Student: A tyrosine sits just after a proline on a strand of our target, the DNA G:T-mismatch repair endonuclease from Pseudomonadota. What would a 73-residue minibinder need to bind around it?

The target sequence is: MATKGVLRDRARGMRKQPSQAERALWDSLRANKLGAKFRRQHPVAPYIADFACVEARLIVEIDGRSHDNAEQVHYDEARTKALAESGWRVLRVRDDDVLAAPQTVIAKITQALHP

The starting binder is: QDEENAEDELILEILQAMFKAGQEIIEEIEERYGDDDDDEDQRRLYRFIRFLQKYYRYYWLEEREREEEREEQ

Predicted starting complex, target first:
Amino acid sequence: MATKGVLRDRARGMRKQPSQAERALWDSLRANKLGAKFRRQHPVAPYIADFACVEARLIVEIDGRSHDNAEQVHYDEARTKALAESGWRVLRVRDDDVLAAPQTVIAKITQALHP
Amino acid sequence: QDEENAEDELILEILQAMFKAGQEIIEEIEERYGDDDDDEDQRRLYRFIRFLQKYYRYYWLEEREREEEREEQ
Repeated sequence: MATKGVLRDRARGMRKQPSQAERALWDSLRANKLGAKFRRQHPVAPYIADFACVEARLIVEIDGRSHDNAEQVHYDEARTKALAESGWRVLRVRDDDVLAAPQTVIAKITQALHP
Repeated sequence: QDEENAEDELILEILQAMFKAGQEIIEEIEERYGDDDDDEDQRRLYRFIRFLQKYYRYYWLEEREREEEREEQ
């Protein structure tokens, strides 16, 4: 077991910081701006969704370019399947699009809210 | 090795059940009291749930690795 100081340093390094895309999208979703209440980093057992509207059962995920290893890819695939099987609709948007074409992303989310 | 797989499976089931209970508590709190990002108790609950997800992922990967080793033998 690591010492308390080492655990604190590792936790600080592992603390998730919102990306620029995550912050930009949240500014558009928060405070019911799209007419639906979104949560950031919302638990959907046993996973945590980037953004979730519980009422609509809609998850919005920001996909960035990744350097994931094969184990991470397998875990992410199992996660995606499990969320869909649990009745959540998952809309994936690219971080590039959030930054470069935010109105297109917002239109996709708005349409997903009112299919 | 078989005992380790059985322990990992039990741990995954326990972690998932605890995570689901935490999710239900969050949803009930939000339904009754509304969303309050400033509430320290709500922030503590979210931190606990993130902790559960990290361990779920860890044991999920360990279980998968042991299954792959068994299949290779």

Tutor: All the structures and binding effects we discuss are computed, and none is measured. The starting binder has two helices joined by a loop, and it has no reliable placement on the target. It is the current lead, and each mutant is built from and compared with whichever design holds that role.

Student: What happens with Lys20Leu in the binder's first helix and Leu61Val in its second?

Tutor: The pair is predicted to impair binding. It removes a charge and adds a branched residue that suits helices less well, but neither design has a dependable pose, so contacts cannot explain the result.

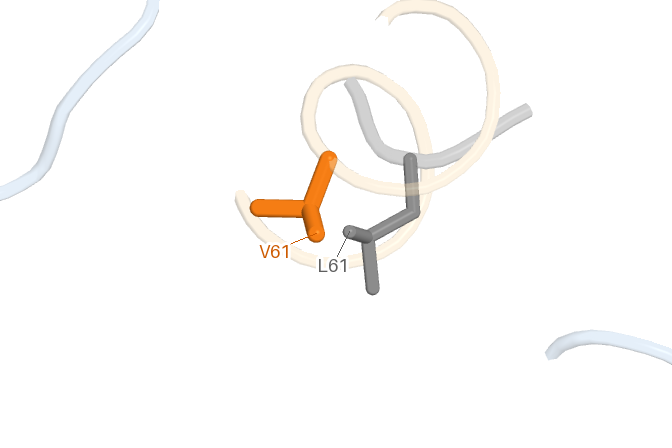
Leu61Val is shown with the old side chain gray and the new one orange, while target residues, blue in close-ups, are too distant to appear. The close-ups each come from a single predicted structure, whose polar contacts are dashed; the discussion ignores those that don't recur across predictions.

Student: How about Ile49Thr, Lys54His and Arg57Gln, all in the second helix?

Tutor: They are expected to hurt. That helix loses hydrophobic surface and positive charge, though its position on the target remains uncertain.

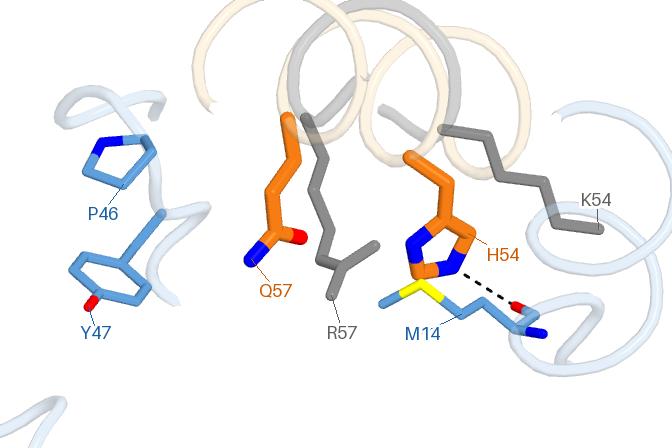
Arg57Gln and Lys54His appear with target Met14, Pro46 and Tyr47, with the old binder laid onto the new pose.

Student: And Asp35Gly in the loop, with Arg50Gly and Leu61Pro in the second helix?

Tutor: That is a predicted loss. Glycine and proline both tend to destabilize helices, which is a possible cause, but there is no trustworthy interface to inspect.

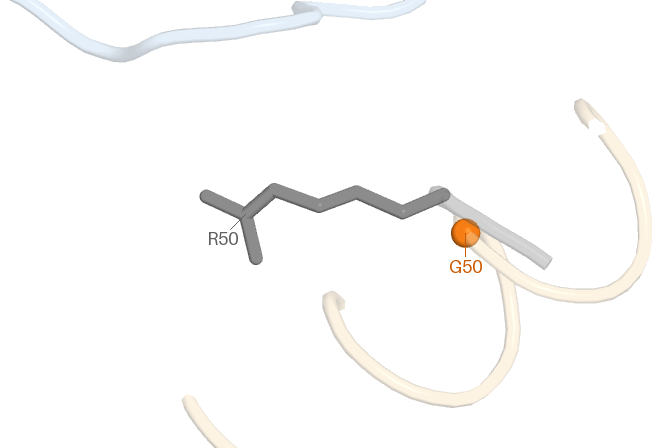
Arg50Gly is shown with no target residue near enough to draw.

Student: What do Phe19His and Arg64Phe do?

Tutor: Together they are predicted to be deleterious. A ring on the first helix becomes more polar, and a charge on the second gives way to a hydrophobic ring. The binding mode stays unresolved.

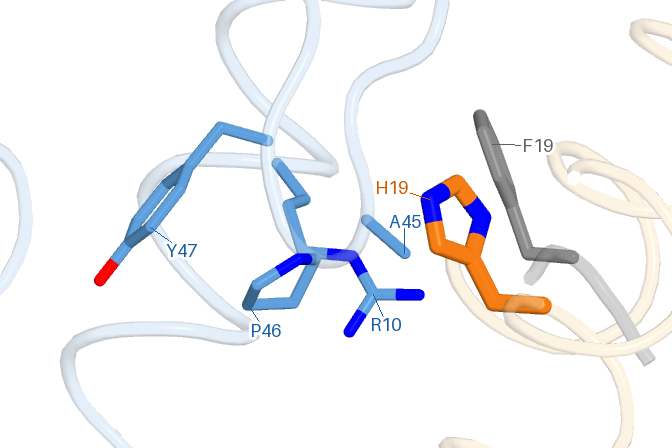
Phe19His appears with target Arg10, Ala45, Pro46 and Tyr47, with the old binder laid onto the new pose.

Student: Suppose position 19 stays hydrophobic, with Phe19Ile alongside Tyr46Phe?

Tutor: This mutant is predicted to diminish binding. It gives up a ring on the first helix and a hydroxyl on the second, and no reliable contacts tell us which matters.

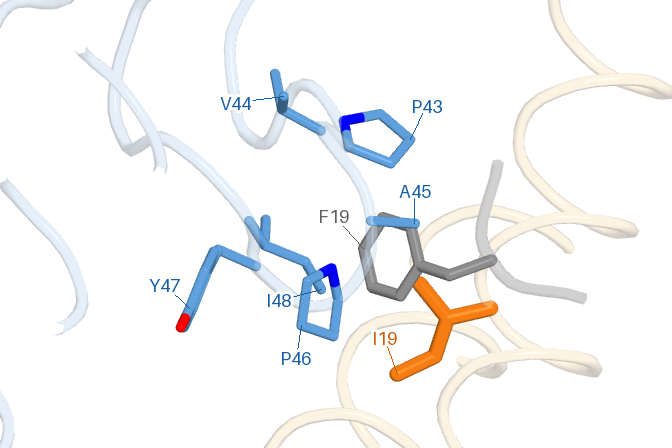
Phe19Ile is shown beside the target stretch from Pro43 to Ile48.

Student: What about Tyr46Ile and Tyr56Leu?

Tutor: A predicted loss again. Both swap aromatic side chains on the second helix for smaller aliphatic ones, and the binder still lacks a clear placement.

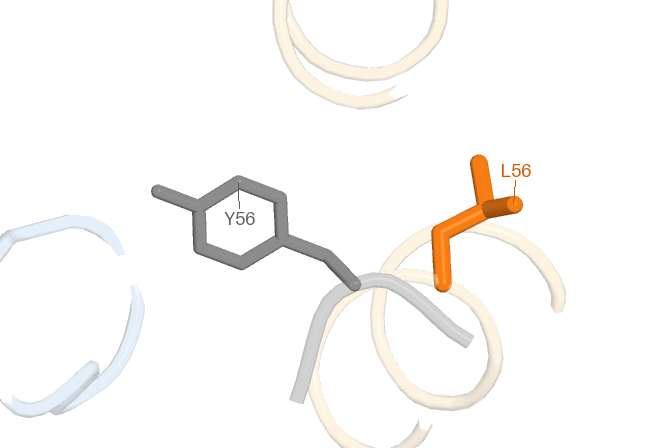
Tyr56Leu is shown without any target residue in drawing range.

Student: How does Gln23Leu with Arg50Ala fare?

Tutor: It is expected to hurt. Each helix loses a side chain capable of hydrogen bonding, but the pose is too uncertain to name any partners. The starting design remains the current lead.

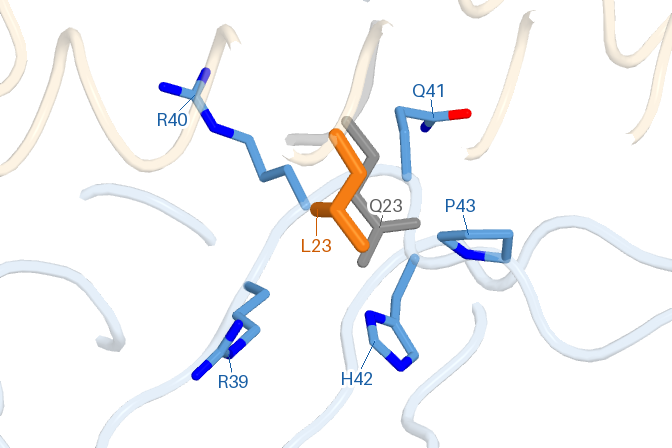
Gln23Leu appears with target Arg39 through Pro43, with the old binder laid onto the new pose.

Student: And Gln16Lys in the first helix with Arg57Lys in the second?

Tutor: That is a large predicted gain, and the mutant becomes the current lead. Where there was no settled pose, binder Lys16 now rests against target Pro46, and binder Lys57 lies against Tyr75 on a target helix. Lysine's hydrocarbon stem can cover a ring while its charged tip stays in water, which may suit both spots. The mutations arrive together, so neither gets sole credit.

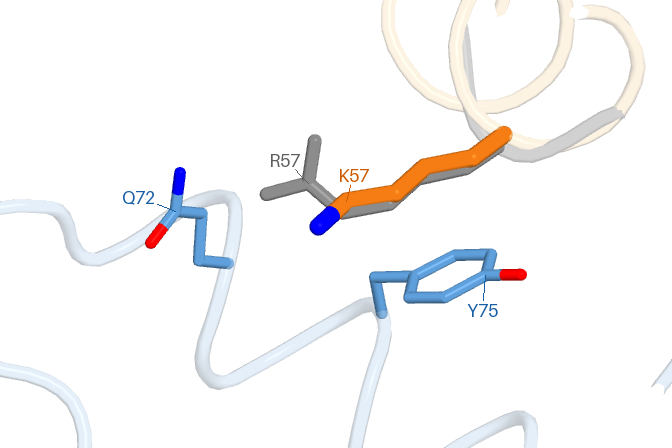
Arg57Lys appears with target Gln72 and Tyr75, with the old binder laid onto the new pose.

Student: With those lysines carried forward, what do Tyr46Met and Gln53Tyr do?

Tutor: They are predicted to impair binding severely. In the current lead, binder Tyr46 touches target Pro43, while binder Gln53 fits against target Tyr47, the tyrosine you mention, and Ile48, also hydrogen bonding to the Ile48 backbone. The mutant has no dependable pose. A bulky ring at 53 may be unable to make that backbone bond, though this pair does not separate the causes.

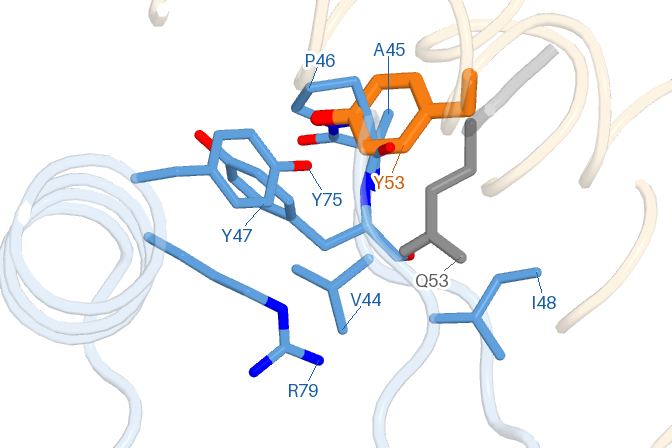
Gln53Tyr is laid onto the earlier pose, near target residues including Tyr47, Ile48, Tyr75 and Arg79.

Student: What about Gln23His with Arg47His?

Tutor: The predicted loss is large, and the defined pose disappears. Binder Arg47 only grazes target Met14, whereas binder Gln23 sits against target Pro43 and hydrogen bonds to the backbone of Pro43 and Ala45. That makes position 23 the likelier cause, since a shorter, stiffer histidine may not reach the same backbone groups.

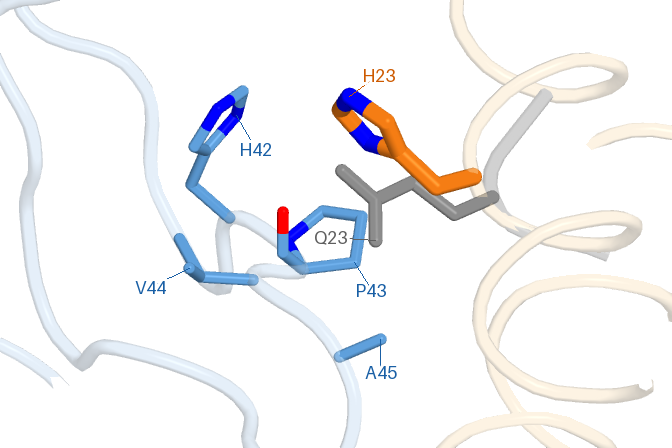
Gln23His is laid onto the earlier pose beside target His42, Pro43, Val44 and Ala45.

Student: How about Asp37Gln in the loop and Ile49Leu in the second helix?

Tutor: These are predicted to improve binding, and both enter the current lead. Binder residue 37 trades a salt bridge with target Arg40 for a hydrogen bond. Binder Leu49 keeps isoleucine's contact with target Pro43 but drops the one with Ile48. Elsewhere, binder Gln53 gains a hydrogen bond to target Arg79. The local changes do not obviously explain the gain, but the helix may settle a little differently.

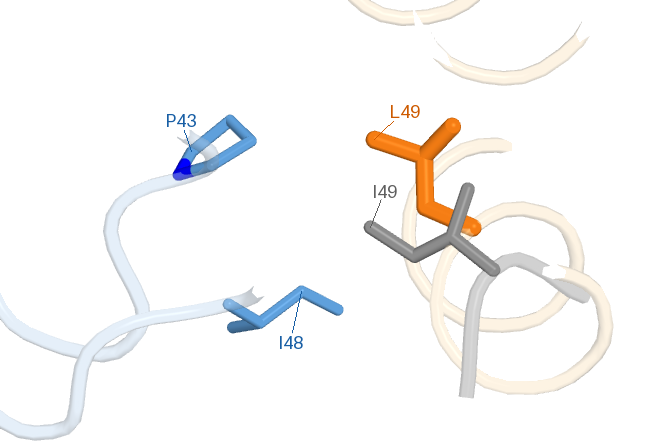
Ile49Leu is shown with target Pro43 and Ile48.

Student: What follows from Lys16Pro, Gln23Ala and Glu72Arg?

Tutor: They are predicted to be strongly deleterious. Binder Lys16 lies against target Ala45 and Pro46, but proline only brushes Ala45 and may distort the first helix. Binder Ala23 still touches target Pro43 but loses glutamine's bonds to the backbone. Binder position 72 has no lasting contact in either form, so the first two mutations are the likelier causes.

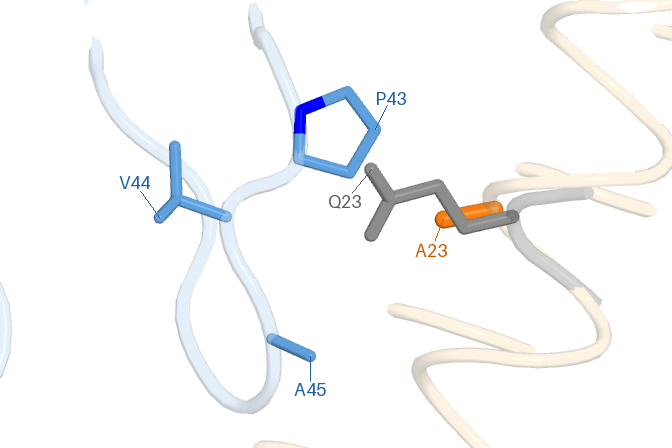
Gln23Ala is shown with target Pro43, Val44 and Ala45.

Student: And Gln23His paired with Trp60Tyr?

Tutor: That is expected to hurt badly, and no reliable placement survives. Besides altering Gln23, it shrinks binder Trp60, whose broad ring covers His74, Tyr75 and Ala78 on the target helix. Since histidine at 23 already features in another large loss, we cannot tell what the tyrosine itself costs.

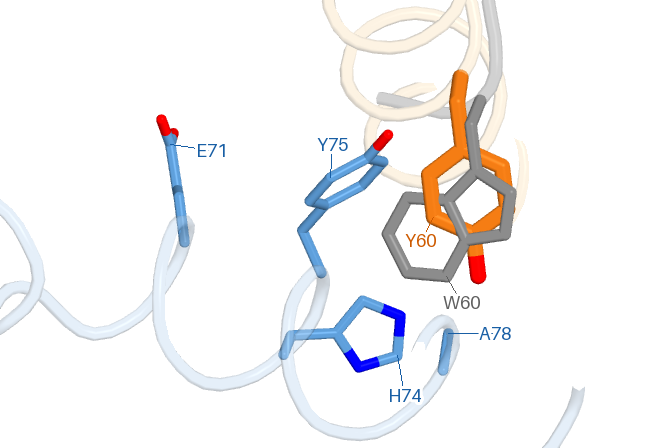
Trp60Tyr is shown with target Glu71, His74, Tyr75 and Ala78.

Student: What about two new tyrosines, Lys20Tyr and Gln53Tyr?

Tutor: They are predicted to diminish binding sharply, leaving the pose uncertain. Binder Lys20 has only a glancing contact with target Ala45 to lose. Binder Gln53 has its packing against target Tyr47 and Ile48, plus bonds to the Ile48 backbone and Arg79. Suspicion again falls on a ring at 53.

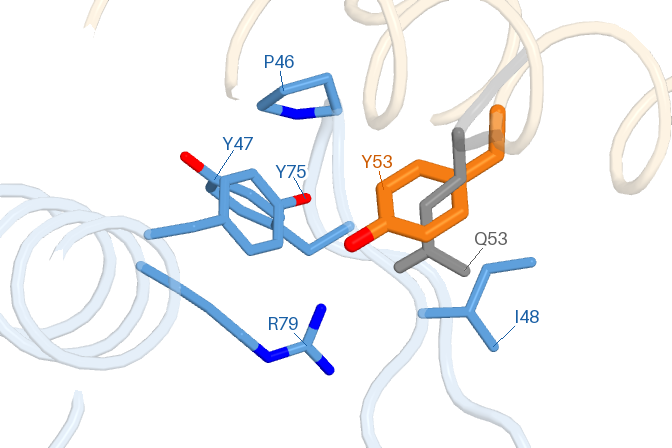
Gln53Tyr is laid onto the earlier pose among target Pro46, Tyr47, Ile48, Tyr75 and Arg79.

Student: Suppose two arginines in the second helix turn hydrophobic, through Arg43Phe and Arg50Leu?

Tutor: The result is a predicted loss. Binder Arg43 sits near the like charge of target Arg15, and phenylalanine removes that repulsion but finds no steady partner. Binder Arg50 reaches both Lys16 and Ile48 of the target, while leucine keeps only Ile48. Binder Lys20 now packs against target Ala45, but the lost reach at 50 may outweigh that.

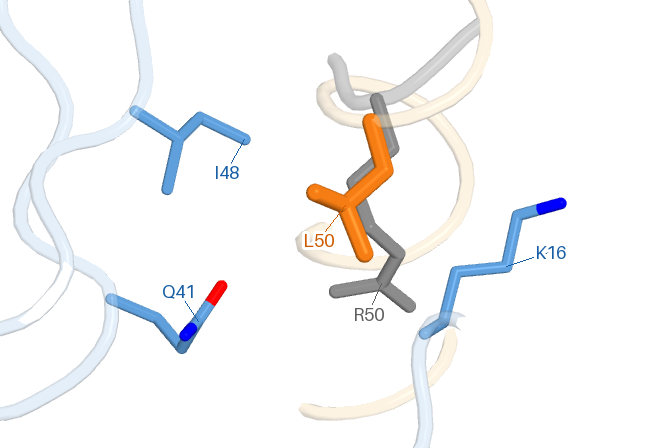
Arg50Leu is shown with target Lys16, Gln41 and Ile48.

Student: How do Leu49Lys and Gln53Trp fare?

Tutor: They are predicted to impair binding greatly, and the binder has no clear seat. Lysine brings a charge to where binder Leu49 meets the nonpolar ring of target Pro43. Tryptophan puts considerable bulk where binder Gln53 bonds to the target's Ile48 backbone and Arg79. Either could be responsible.

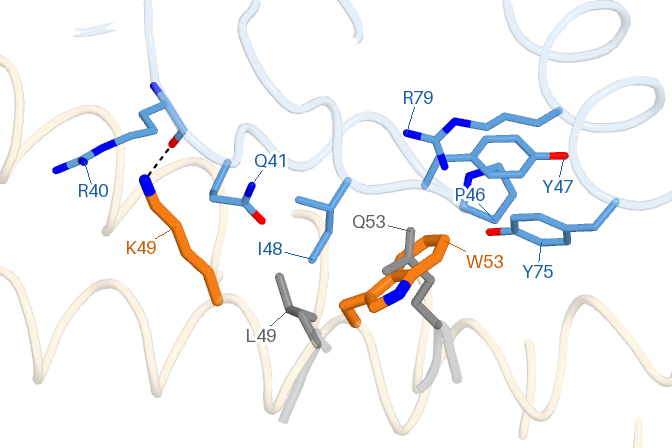
Gln53Trp and Leu49Lys appear with target residues including Arg40, Gln41, Tyr47, Ile48 and Arg79.

Student: What about Glu30Pro, Gln53Asn and Lys57Ser?

Tutor: This is another large predicted loss without a dependable pose. Binder Glu30 only skims target Arg39, but proline could disrupt the first helix. Asparagine keeps the amide at 53 on a shorter stem, perhaps too short for the target's Ile48 backbone. Serine probably cannot replace binder Lys57, which lies along target Tyr75 and hydrogen bonds to Gln72. Their separate effects are unknown.

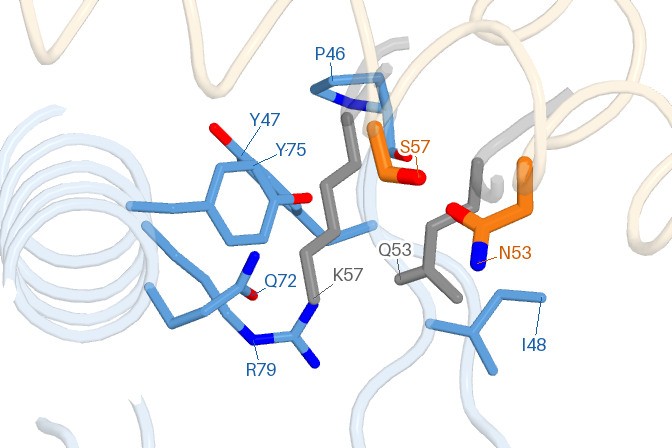
Gln53Asn and Lys57Ser are laid onto the earlier pose, near target residues including Tyr47, Ile48, Gln72 and Tyr75.

Student: And Tyr46Met, Gln53Glu and Tyr56Trp together?

Tutor: They are predicted to boost binding, making this mutant the current lead. Binder Met46 keeps tyrosine's contact with target Pro43 and adds Gln41 and Ile48. Binder Glu53, matching glutamine in length, retains the packing against target Tyr47 and Ile48 and the backbone bond, though the bond to Arg79 goes. Binder Trp56 keeps target Pro46 and Tyr47, extends to Tyr75, and hydrogen bonds to Tyr47. Binder Lys20 also settles against target Ala45.

Broader packing plausibly explains the gain, although no mutation is isolated. Methionine's presence here also suggests that Gln53Tyr is the trouble in their earlier pairing.

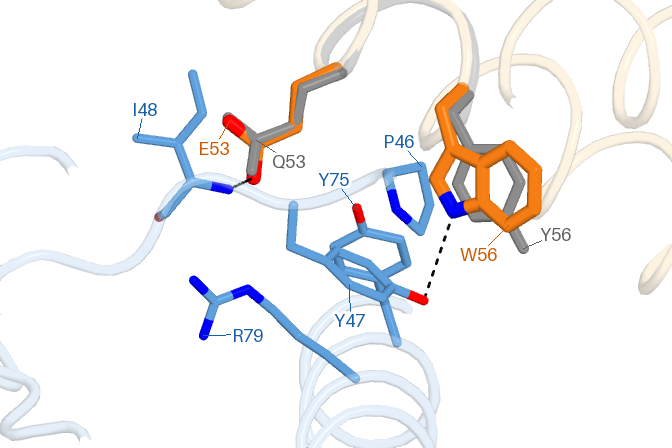
Gln53Glu and Tyr56Trp are shown with target Pro46, Tyr47, Ile48, Tyr75 and Arg79.

Student: Which design is best overall?

Tutor: That one, with a large predicted gain over the start and a confidently modelled interface. It carries Gln16Lys, Asp37Gln, Tyr46Met, Ile49Leu, Gln53Glu, Tyr56Trp and Arg57Lys.

Its sequence is: QDEENAEDELILEILKAMFKAGQEIIEEIEERYGDDQDDEDQRRLMRFLRFLEKYWKYYWLEEREREEEREEQ

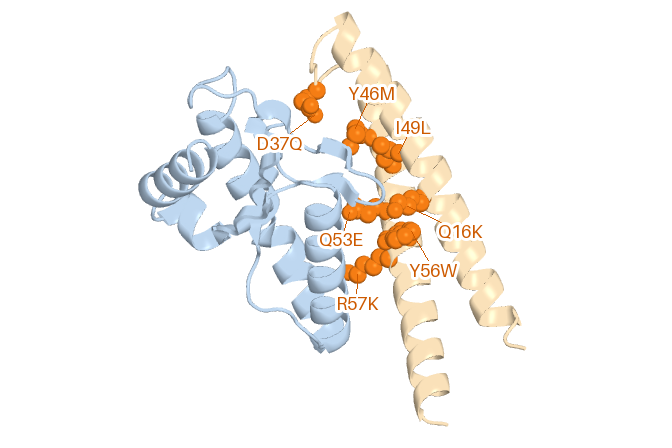
The whole final complex shows the target in pale blue and the binder in pale orange, with side chains that differ from the start as orange spheres.

Student: So what does this target want from a binder?

Tutor: The predictions favor polar side chains long enough to reach the exposed backbone of the target's strands: glutamine at binder position 23 for Pro43 and Ala45, and glutamate or glutamine at 53 for Ile48. Around those bonds they favor hydrophobic cover, with binder Phe19, Met46, Leu49 and Trp56 spread over the target stretch from Pro43 to Ile48, flanked by the long stems of binder Lys16, Lys20 and Arg50.

Against the target helix bearing His74 and Tyr75, the favored design places lysine at 57 and a broad tryptophan ring at 60, supported by binder Leu61 and Arg64. Acidic or polar binder residues at 30, 35 and 37 meet Arg39 and Arg40 in the target's loop.

The changes to avoid are inferred from combined mutations: rings or a shorter side chain at 53, histidine or alanine at 23, a charge at 49, shorter replacements at 50 and 57, and proline within either helix all accompany predicted losses.